# Designing a nanobody against a Roadblock/LAMTOR2 domain

A lone tryptophan, the only one in the target sequence, sits in a loop beside a glutamine, with hydrophobic strand and helix residues nearby. The target is a Roadblock/LAMTOR2 domain-containing protein from Zoogloeaceae, possibly just one domain of it, and the binder is a nanobody. All structures and binding changes here are computed from models of the interface, and none is measured.

Target sequence: MSAQHALQQVLHTPNVLGYVLCGADGQVVARDGRETDALTGVLVHFTRVAGQFGQRFGLDSFHEAQIHGKPLTVLCLPWQGGALGVVLDSRARLAEVALTVRRAMDGE

Starting nanobody: QVQLQESGGGLVQPGGSLRLSCAASGRTFNLFGMGWFRQAPGKGREFVASINYNGGTADYTDSVKGRFTISRDNAKNTMYLQMNNLKPEDTATYYCARLRFTKYGYGPESYSHWGQGTQVTVSS

Residues are numbered sequentially along each chain, without an antibody numbering scheme. Every substitution is in the nanobody, and each variant is built on and compared with the reference, the best design so far.

## 1. What do p.Tyr53Ile and p.Phe101Trp do together?

They are predicted to destabilize the complex severely. In the reference, Tyr53 in CDR2 rests against target Trp79 and Gln80, while Phe101 in CDR3 nestles among target Trp79, Leu84 and Met105. The variant cannot be placed reliably, so its contacts are unknown. Lost aromatic surface at 53 and crowding at 101 are both plausible causes.

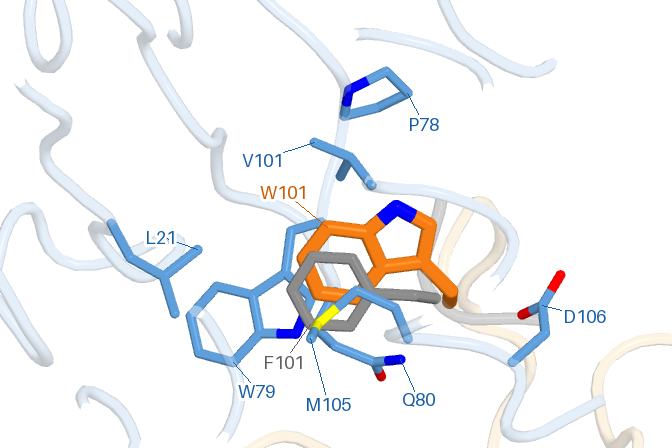
The p.Phe101Trp substitution near target Trp79, Met105 and Asp106, with the old side chain gray, the new one orange and target residues blue. These views use one predicted model apiece and draw its polar contacts as dashes; some don't hold up in repeat predictions, and the text doesn't count them.

## 2. How do p.Leu99Phe and p.Thr102Asn fare in CDR3?

The predicted effect is negative. Position 99 only grazes target Gln80 with either side chain. The binder's Thr102 lies against target Leu77 and Pro78 and hydrogen-bonds to target Arg102, but asparagine keeps only the proline contact. Binder Tyr53 also leaves Gln80, and new contacts elsewhere do not compensate. Threonine's pairing of methyl and hydroxyl may suit this partly greasy, partly polar spot.

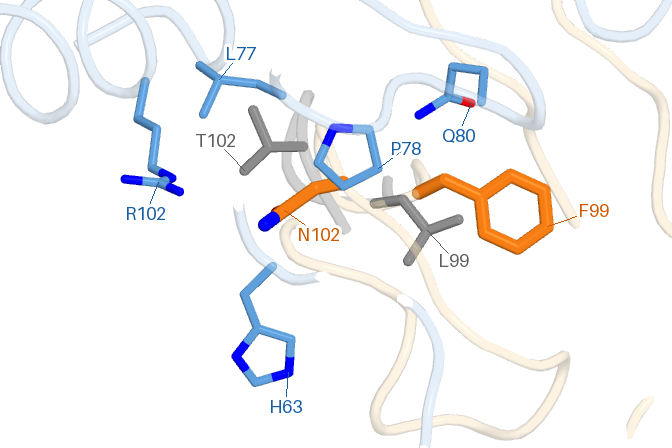
The p.Thr102Asn and p.Leu99Phe substitutions with target Leu77, Pro78, Gln80 and Arg102.

## 3. What follows from p.Leu31Phe with p.His113Arg?

This pair is predicted to destabilize the complex. Leu31 in CDR1 touches target Ala3, and phenylalanine reaches further, to Leu7 and Leu21. In CDR3, Arg113 hydrogen-bonds to the backbone of target Asp106, a residue histidine only brushes. However, binder Phe32 loses target Met105, and Tyr53 loses its backbone hydrogen bond to target Gln80. The local gains may come at the expense of the surrounding fit.

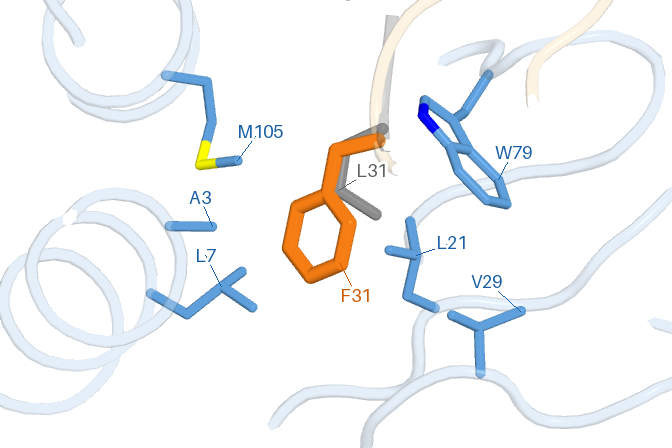
The p.Leu31Phe substitution with target Ala3, Leu7, Leu21 and Trp79.

## 4. What happens with p.Gly33Glu?

The predicted effect is strongly negative. Gly33 in CDR1 makes a backbone hydrogen bond to target Gln80, and with glutamate the model finds no trustworthy binding arrangement. Glycine has no side chain, so a long, charged replacement probably obstructs this close approach.

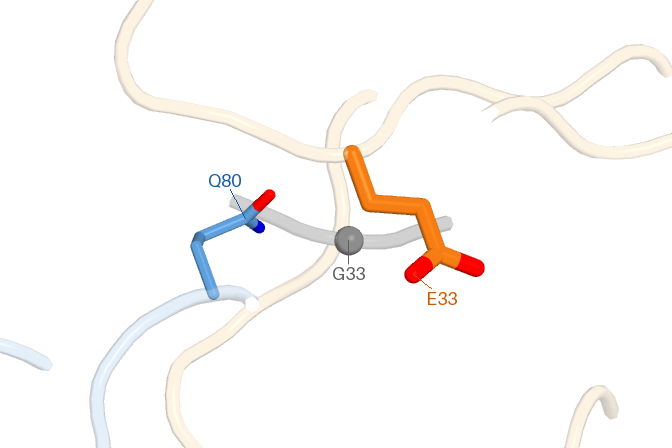
The p.Gly33Glu substitution beside target Gln80.

## 5. How does the complex respond to p.Leu31Ala and p.Tyr104Arg?

It is predicted to be greatly destabilized. Ala31 keeps leucine's contact with target Ala3 and its backbone hydrogen bond to Trp79, though with less hydrophobic surface. In CDR3, Arg104 presses against target Gln80, which tyrosine only skims. Binder Tyr53 loses its hydrogen bond to Gln80, and binder Thr102 its bond to target Arg102. Either substitution could be responsible.

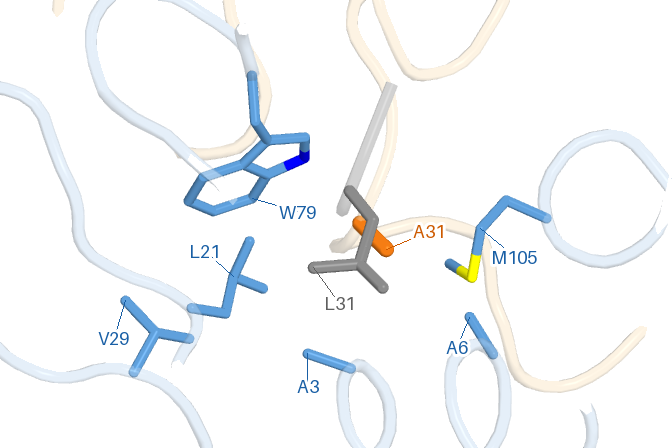
The p.Leu31Ala substitution with target Ala3, Leu21, Trp79 and Met105.

## 6. What comes of p.Arg27Leu with p.Phe101Lys?

A large destabilization is predicted, and the variant's position on the target is uncertain. In the reference, Arg27 in CDR1 leans on target Met1, while Phe101 sits among target Trp79, Leu84 and Met105. Putting a charge into that hydrophobic cluster looks the likelier problem, although the pair does not isolate it.

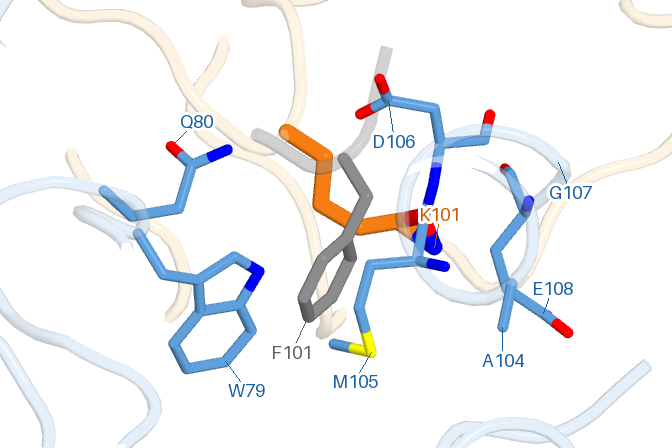
The p.Phe101Lys substitution near target Trp79, Met105 and Asp106.

## 7. What does p.Tyr104Asn do?

It is predicted to stabilize the complex, and this variant becomes the reference. Tyrosine makes only glancing contact with target Asp60 and Gln80, and asparagine similarly skims these along with Ser61 and Gly81. Elsewhere, binder Arg98 gains a hydrogen bond to the backbone of target Asp106, while Arg27 eases off target Met1. A compact polar side chain may suit these polar loops better than a little-used ring.

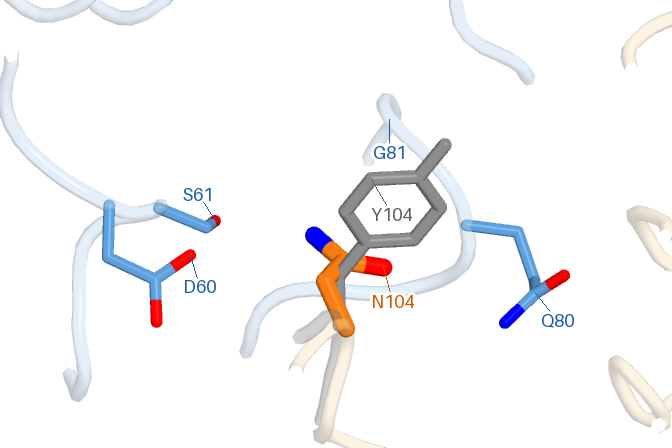
The p.Tyr104Asn substitution with target Asp60, Ser61, Gln80 and Gly81.

## 8. What is the effect of p.Arg27Lys and p.Arg98Gln?

The predicted effect is negative and large. Position 27 keeps its charge and merely trades a faint contact with target His5 for one with Met1. Arg98 in CDR3 hydrogen-bonds to the backbone of target Asp106, whereas the shorter, uncharged glutamine makes no lasting contact. That loss near an acidic residue is the more evident explanation.

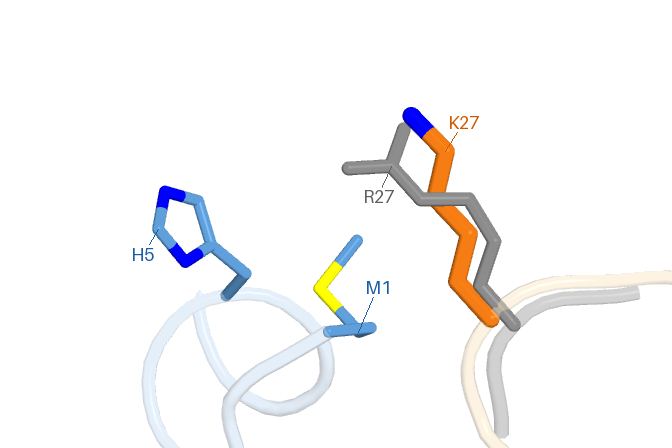
The p.Arg27Lys substitution near target Met1 and His5.

## 9. How do p.Phe101Tyr and p.Thr102Glu work out?

Together they are predicted to destabilize the complex. The binder shifts, and Tyr101 gives up phenylalanine's packing with target Trp79, Leu84 and Met105, instead hydrogen-bonding to target Gln80 and Arg102. Glu102 keeps target Pro78 but loses Leu77 and the bond to target Arg102. The new polar contacts seem a poor exchange for the hydrophobic seat.

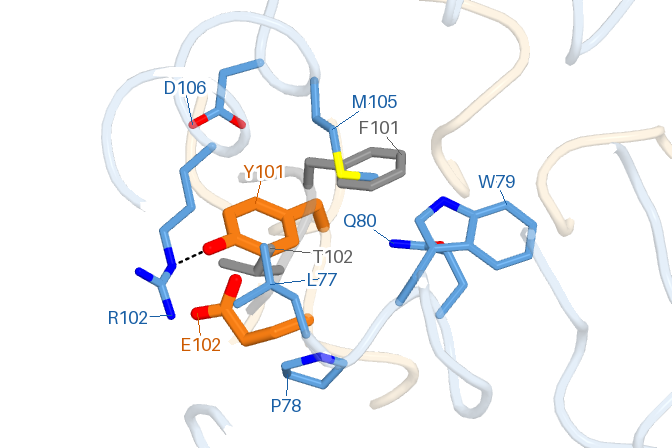
The p.Phe101Tyr and p.Thr102Glu substitutions with target Pro78, Trp79, Gln80 and Arg102.

## 10. Where do p.Phe32His and p.Tyr53Trp lead?

The predicted effect is positive, and both enter the reference. Phe32 in CDR1 rests on target Met105, whereas histidine hydrogen-bonds to that residue's backbone. Trp53 preserves tyrosine's contacts with target Trp79 and Gln80, and its larger ring also reaches Val29. Binder Gly33 loses its bond to Gln80. Either the new hydrogen bond or the wider packing could supply the gain.

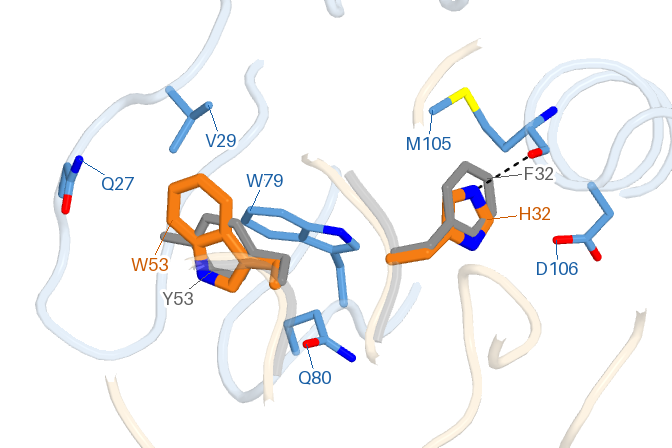
The p.Tyr53Trp and p.Phe32His substitutions with target Val29, Trp79, Gln80 and Met105.

## 11. What results from p.Phe101Leu and p.Asn104Leu?

They are predicted to destabilize the complex sharply. Leu101 still meets target Trp79 and Met105 but no longer reaches Leu84, and its backbone hydrogen bonding moves from target Asp106 to Gln80. Leu104 lies against Gln80, which asparagine only grazes. Binder Trp53 loses its bond to Gln80, and Thr102 slips off target Leu77. Hydrophobicity alone may be insufficient at 101, though the change at 104 could also contribute.

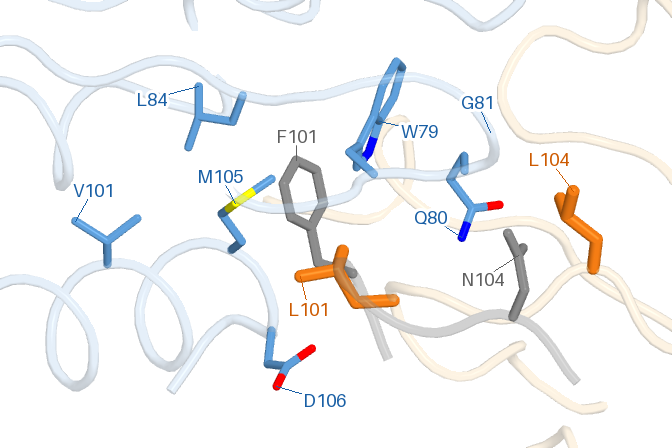
The p.Phe101Leu and p.Asn104Leu substitutions with target Trp79, Gln80, Leu84 and Met105.

## 12. What do p.His32Met and p.Arg98Ile bring?

Their predicted effect is negative. In the reference, both His32 and Arg98 hydrogen-bond to the backbone of target Met105. Methionine makes only fleeting contacts, and isoleucine has no persistent partner. Binder Arg27 and Thr28 pick up backbone bonds to the target, but this end of the target's helix appears to favor hydrogen-bond donors at 32, 98 or both.

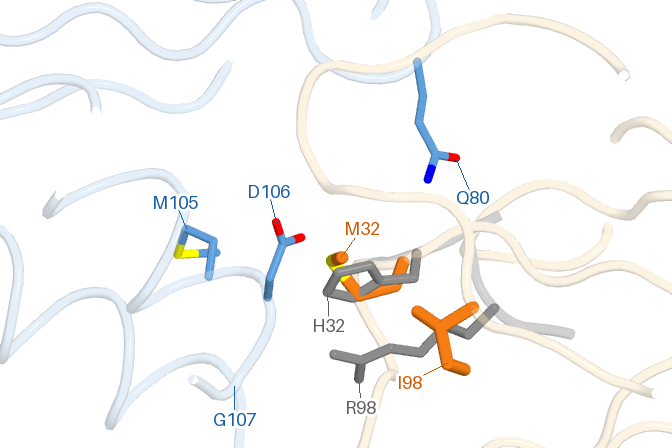
The p.His32Met and p.Arg98Ile substitutions with target Gln80, Met105 and Asp106.

## 13. What about p.Pro108Glu?

The predicted effect is neutral, so the reference stays. Neither proline nor glutamate at this CDR3 position has a sustained contact with the target, which probably explains why the added charge matters so little.

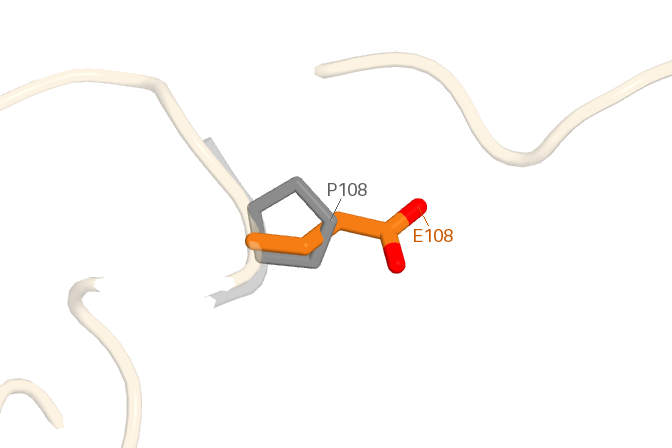
The p.Pro108Glu substitution, with no target residue near enough to draw.

## 14. How do p.Thr28Phe and p.Asn104Ile affect the complex?

They are predicted to destabilize it. Phe28 in CDR1 keeps threonine's packing against target Ala6 and Met105 but, lacking a hydroxyl, loses the hydrogen bond to the Met105 backbone. Ile104 settles against target Gln80, and binder Thr102 loses target Leu77. Arginine, leucine and isoleucine at 104 all lean on Gln80 in less stable variants, although each comes with another substitution.

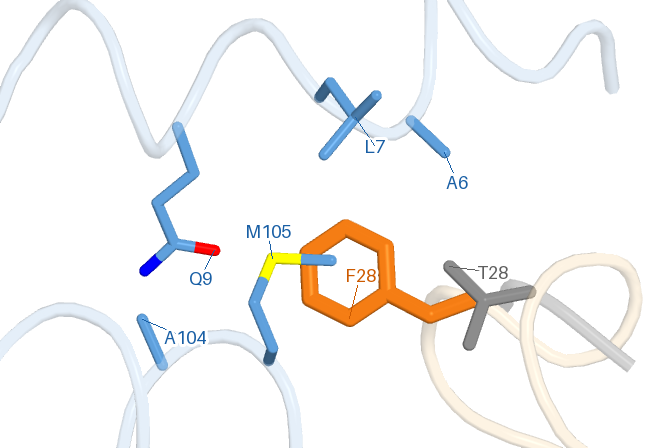
The p.Thr28Phe substitution with target Ala6, Leu7 and Met105.

## 15. What does p.Lys103Ala change?

Predicted stability is about the same, and the substitution is not adopted here. Lys103 in CDR3 only brushes target His63 and Gln80, and alanine lets go of both. Binder Asn104 and Tyr106 form hydrogen bonds to His63 and Gln80, respectively. The lysine appears dispensable.

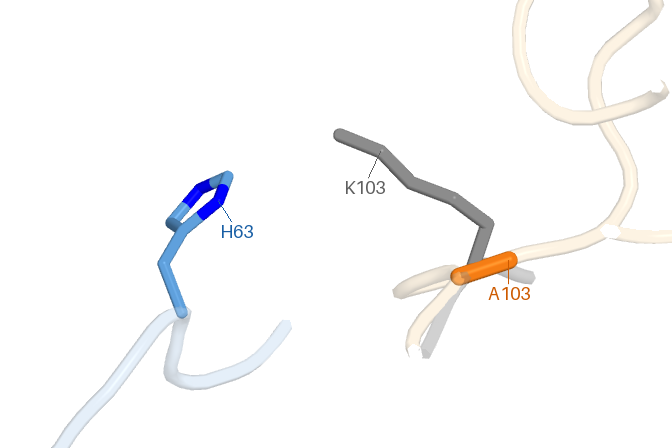
The p.Lys103Ala substitution near target His63.

## 16. How does p.Arg27Phe combine with p.His32Arg?

The combination is predicted to destabilize the complex. Arg27 lies against target Met1 and hydrogen-bonds to the backbone of target Ala104, while phenylalanine just skims target Glu108. Arg32 keeps histidine's bond to the Met105 backbone and adds salt bridges with target Asp106 and Glu108, but binder Thr102 loses target Leu77. Salt bridges exposed to water often contribute little, which may be why they fail to offset the losses.

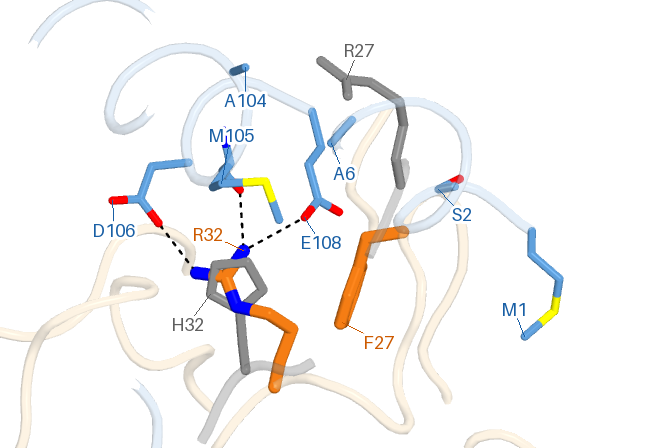
The p.His32Arg and p.Arg27Phe substitutions with target Met1, Ala104, Met105, Asp106 and Glu108.

## 17. What is the outcome of p.Asn52Ser?

No appreciable change is predicted, and the reference is retained. Asparagine and serine at this CDR2 position both make only marginal contact with target Gln80, so one small polar side chain seems to serve as well as the other.

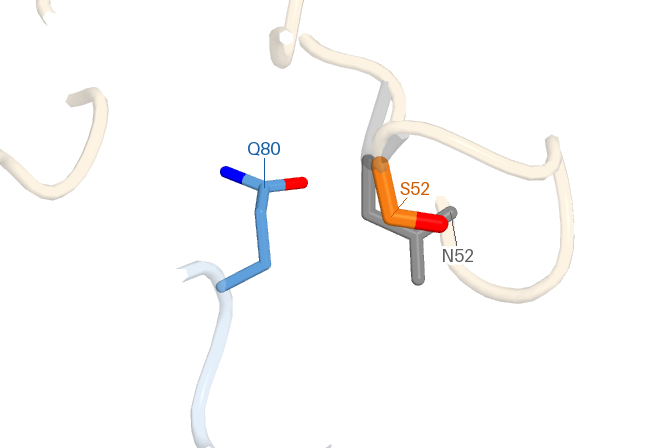
The p.Asn52Ser substitution near target Gln80.

## 18. What happens when p.Arg27Ile accompanies p.Lys103Ala?

The pair is predicted to stabilize the complex, and both substitutions are kept. Ile27 gives up arginine's bond to the backbone of target Ala104 and only grazes Met1, while Ala103 again has no regular partner. Meanwhile, binder Thr28 forms a backbone-to-backbone hydrogen bond with Met1, and Arg98 lies against target Asp106 in a salt bridge.

Because p.Lys103Ala is neutral alone, the gain probably comes from p.Arg27Ile or from the two together. Isoleucine's own contacts do not explain it, so the benefit may be indirect.

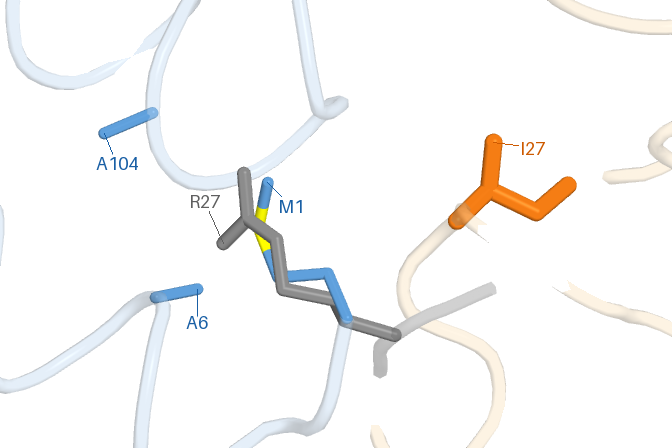
The p.Arg27Ile substitution with target Met1, Ala6 and Ala104.

## What does this target want from a binder?

The best design is variant 18, which carries p.Arg27Ile, p.Phe32His, p.Tyr53Trp, p.Lys103Ala and p.Tyr104Asn. Its interface is modelled with confidence, and its complex is predicted to be far more stable than the starting one.

Final nanobody: QVQLQESGGGLVQPGGSLRLSCAASGITFNLHGMGWFRQAPGKGREFVASINWNGGTADYTDSVKGRFTISRDNAKNTMYLQMNNLKPEDTATYYCARLRFTANGYGPESYSHWGQGTQVTVSS

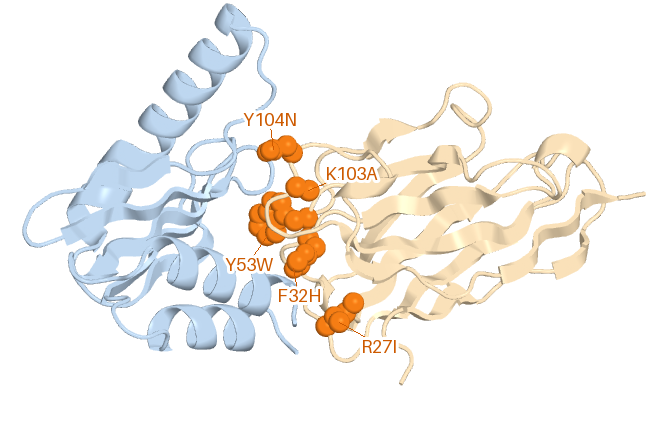
The whole final complex, with the target pale blue, the binder pale orange and side chains that differ from the start as orange spheres.

The predictions favor hydrophobic packing around target Trp79. Binder Phe101 sits among Trp79, Leu84 and Met105, the large aromatic Trp53 covers Val29, Trp79 and Gln80, and Leu31 meets Ala3, Leu7, Leu21 and Trp79. Beside this core, the small, partly polar binder Thr102 joins target Leu77, Pro78 and Arg102.

At the edges, they favor hydrogen-bond donors: binder His32 for the backbone of target Met105, and Arg98 for target Asp106. Binder Thr28 holds the target's N-terminus, and a compact polar asparagine suits binder position 104, beside target Ser61. Binder positions 52, 103 and 108 tolerate the substitutions tried.

The predictions argue against glutamate in place of binder Gly33 and, less directly because the evidence comes from pairs, against replacing Phe101, Thr102 or Arg98 or putting long or greasy side chains at 104. Extra contacts alone do not ensure a predicted gain, especially when existing ones around target Leu77, Trp79 and Gln80 are lost.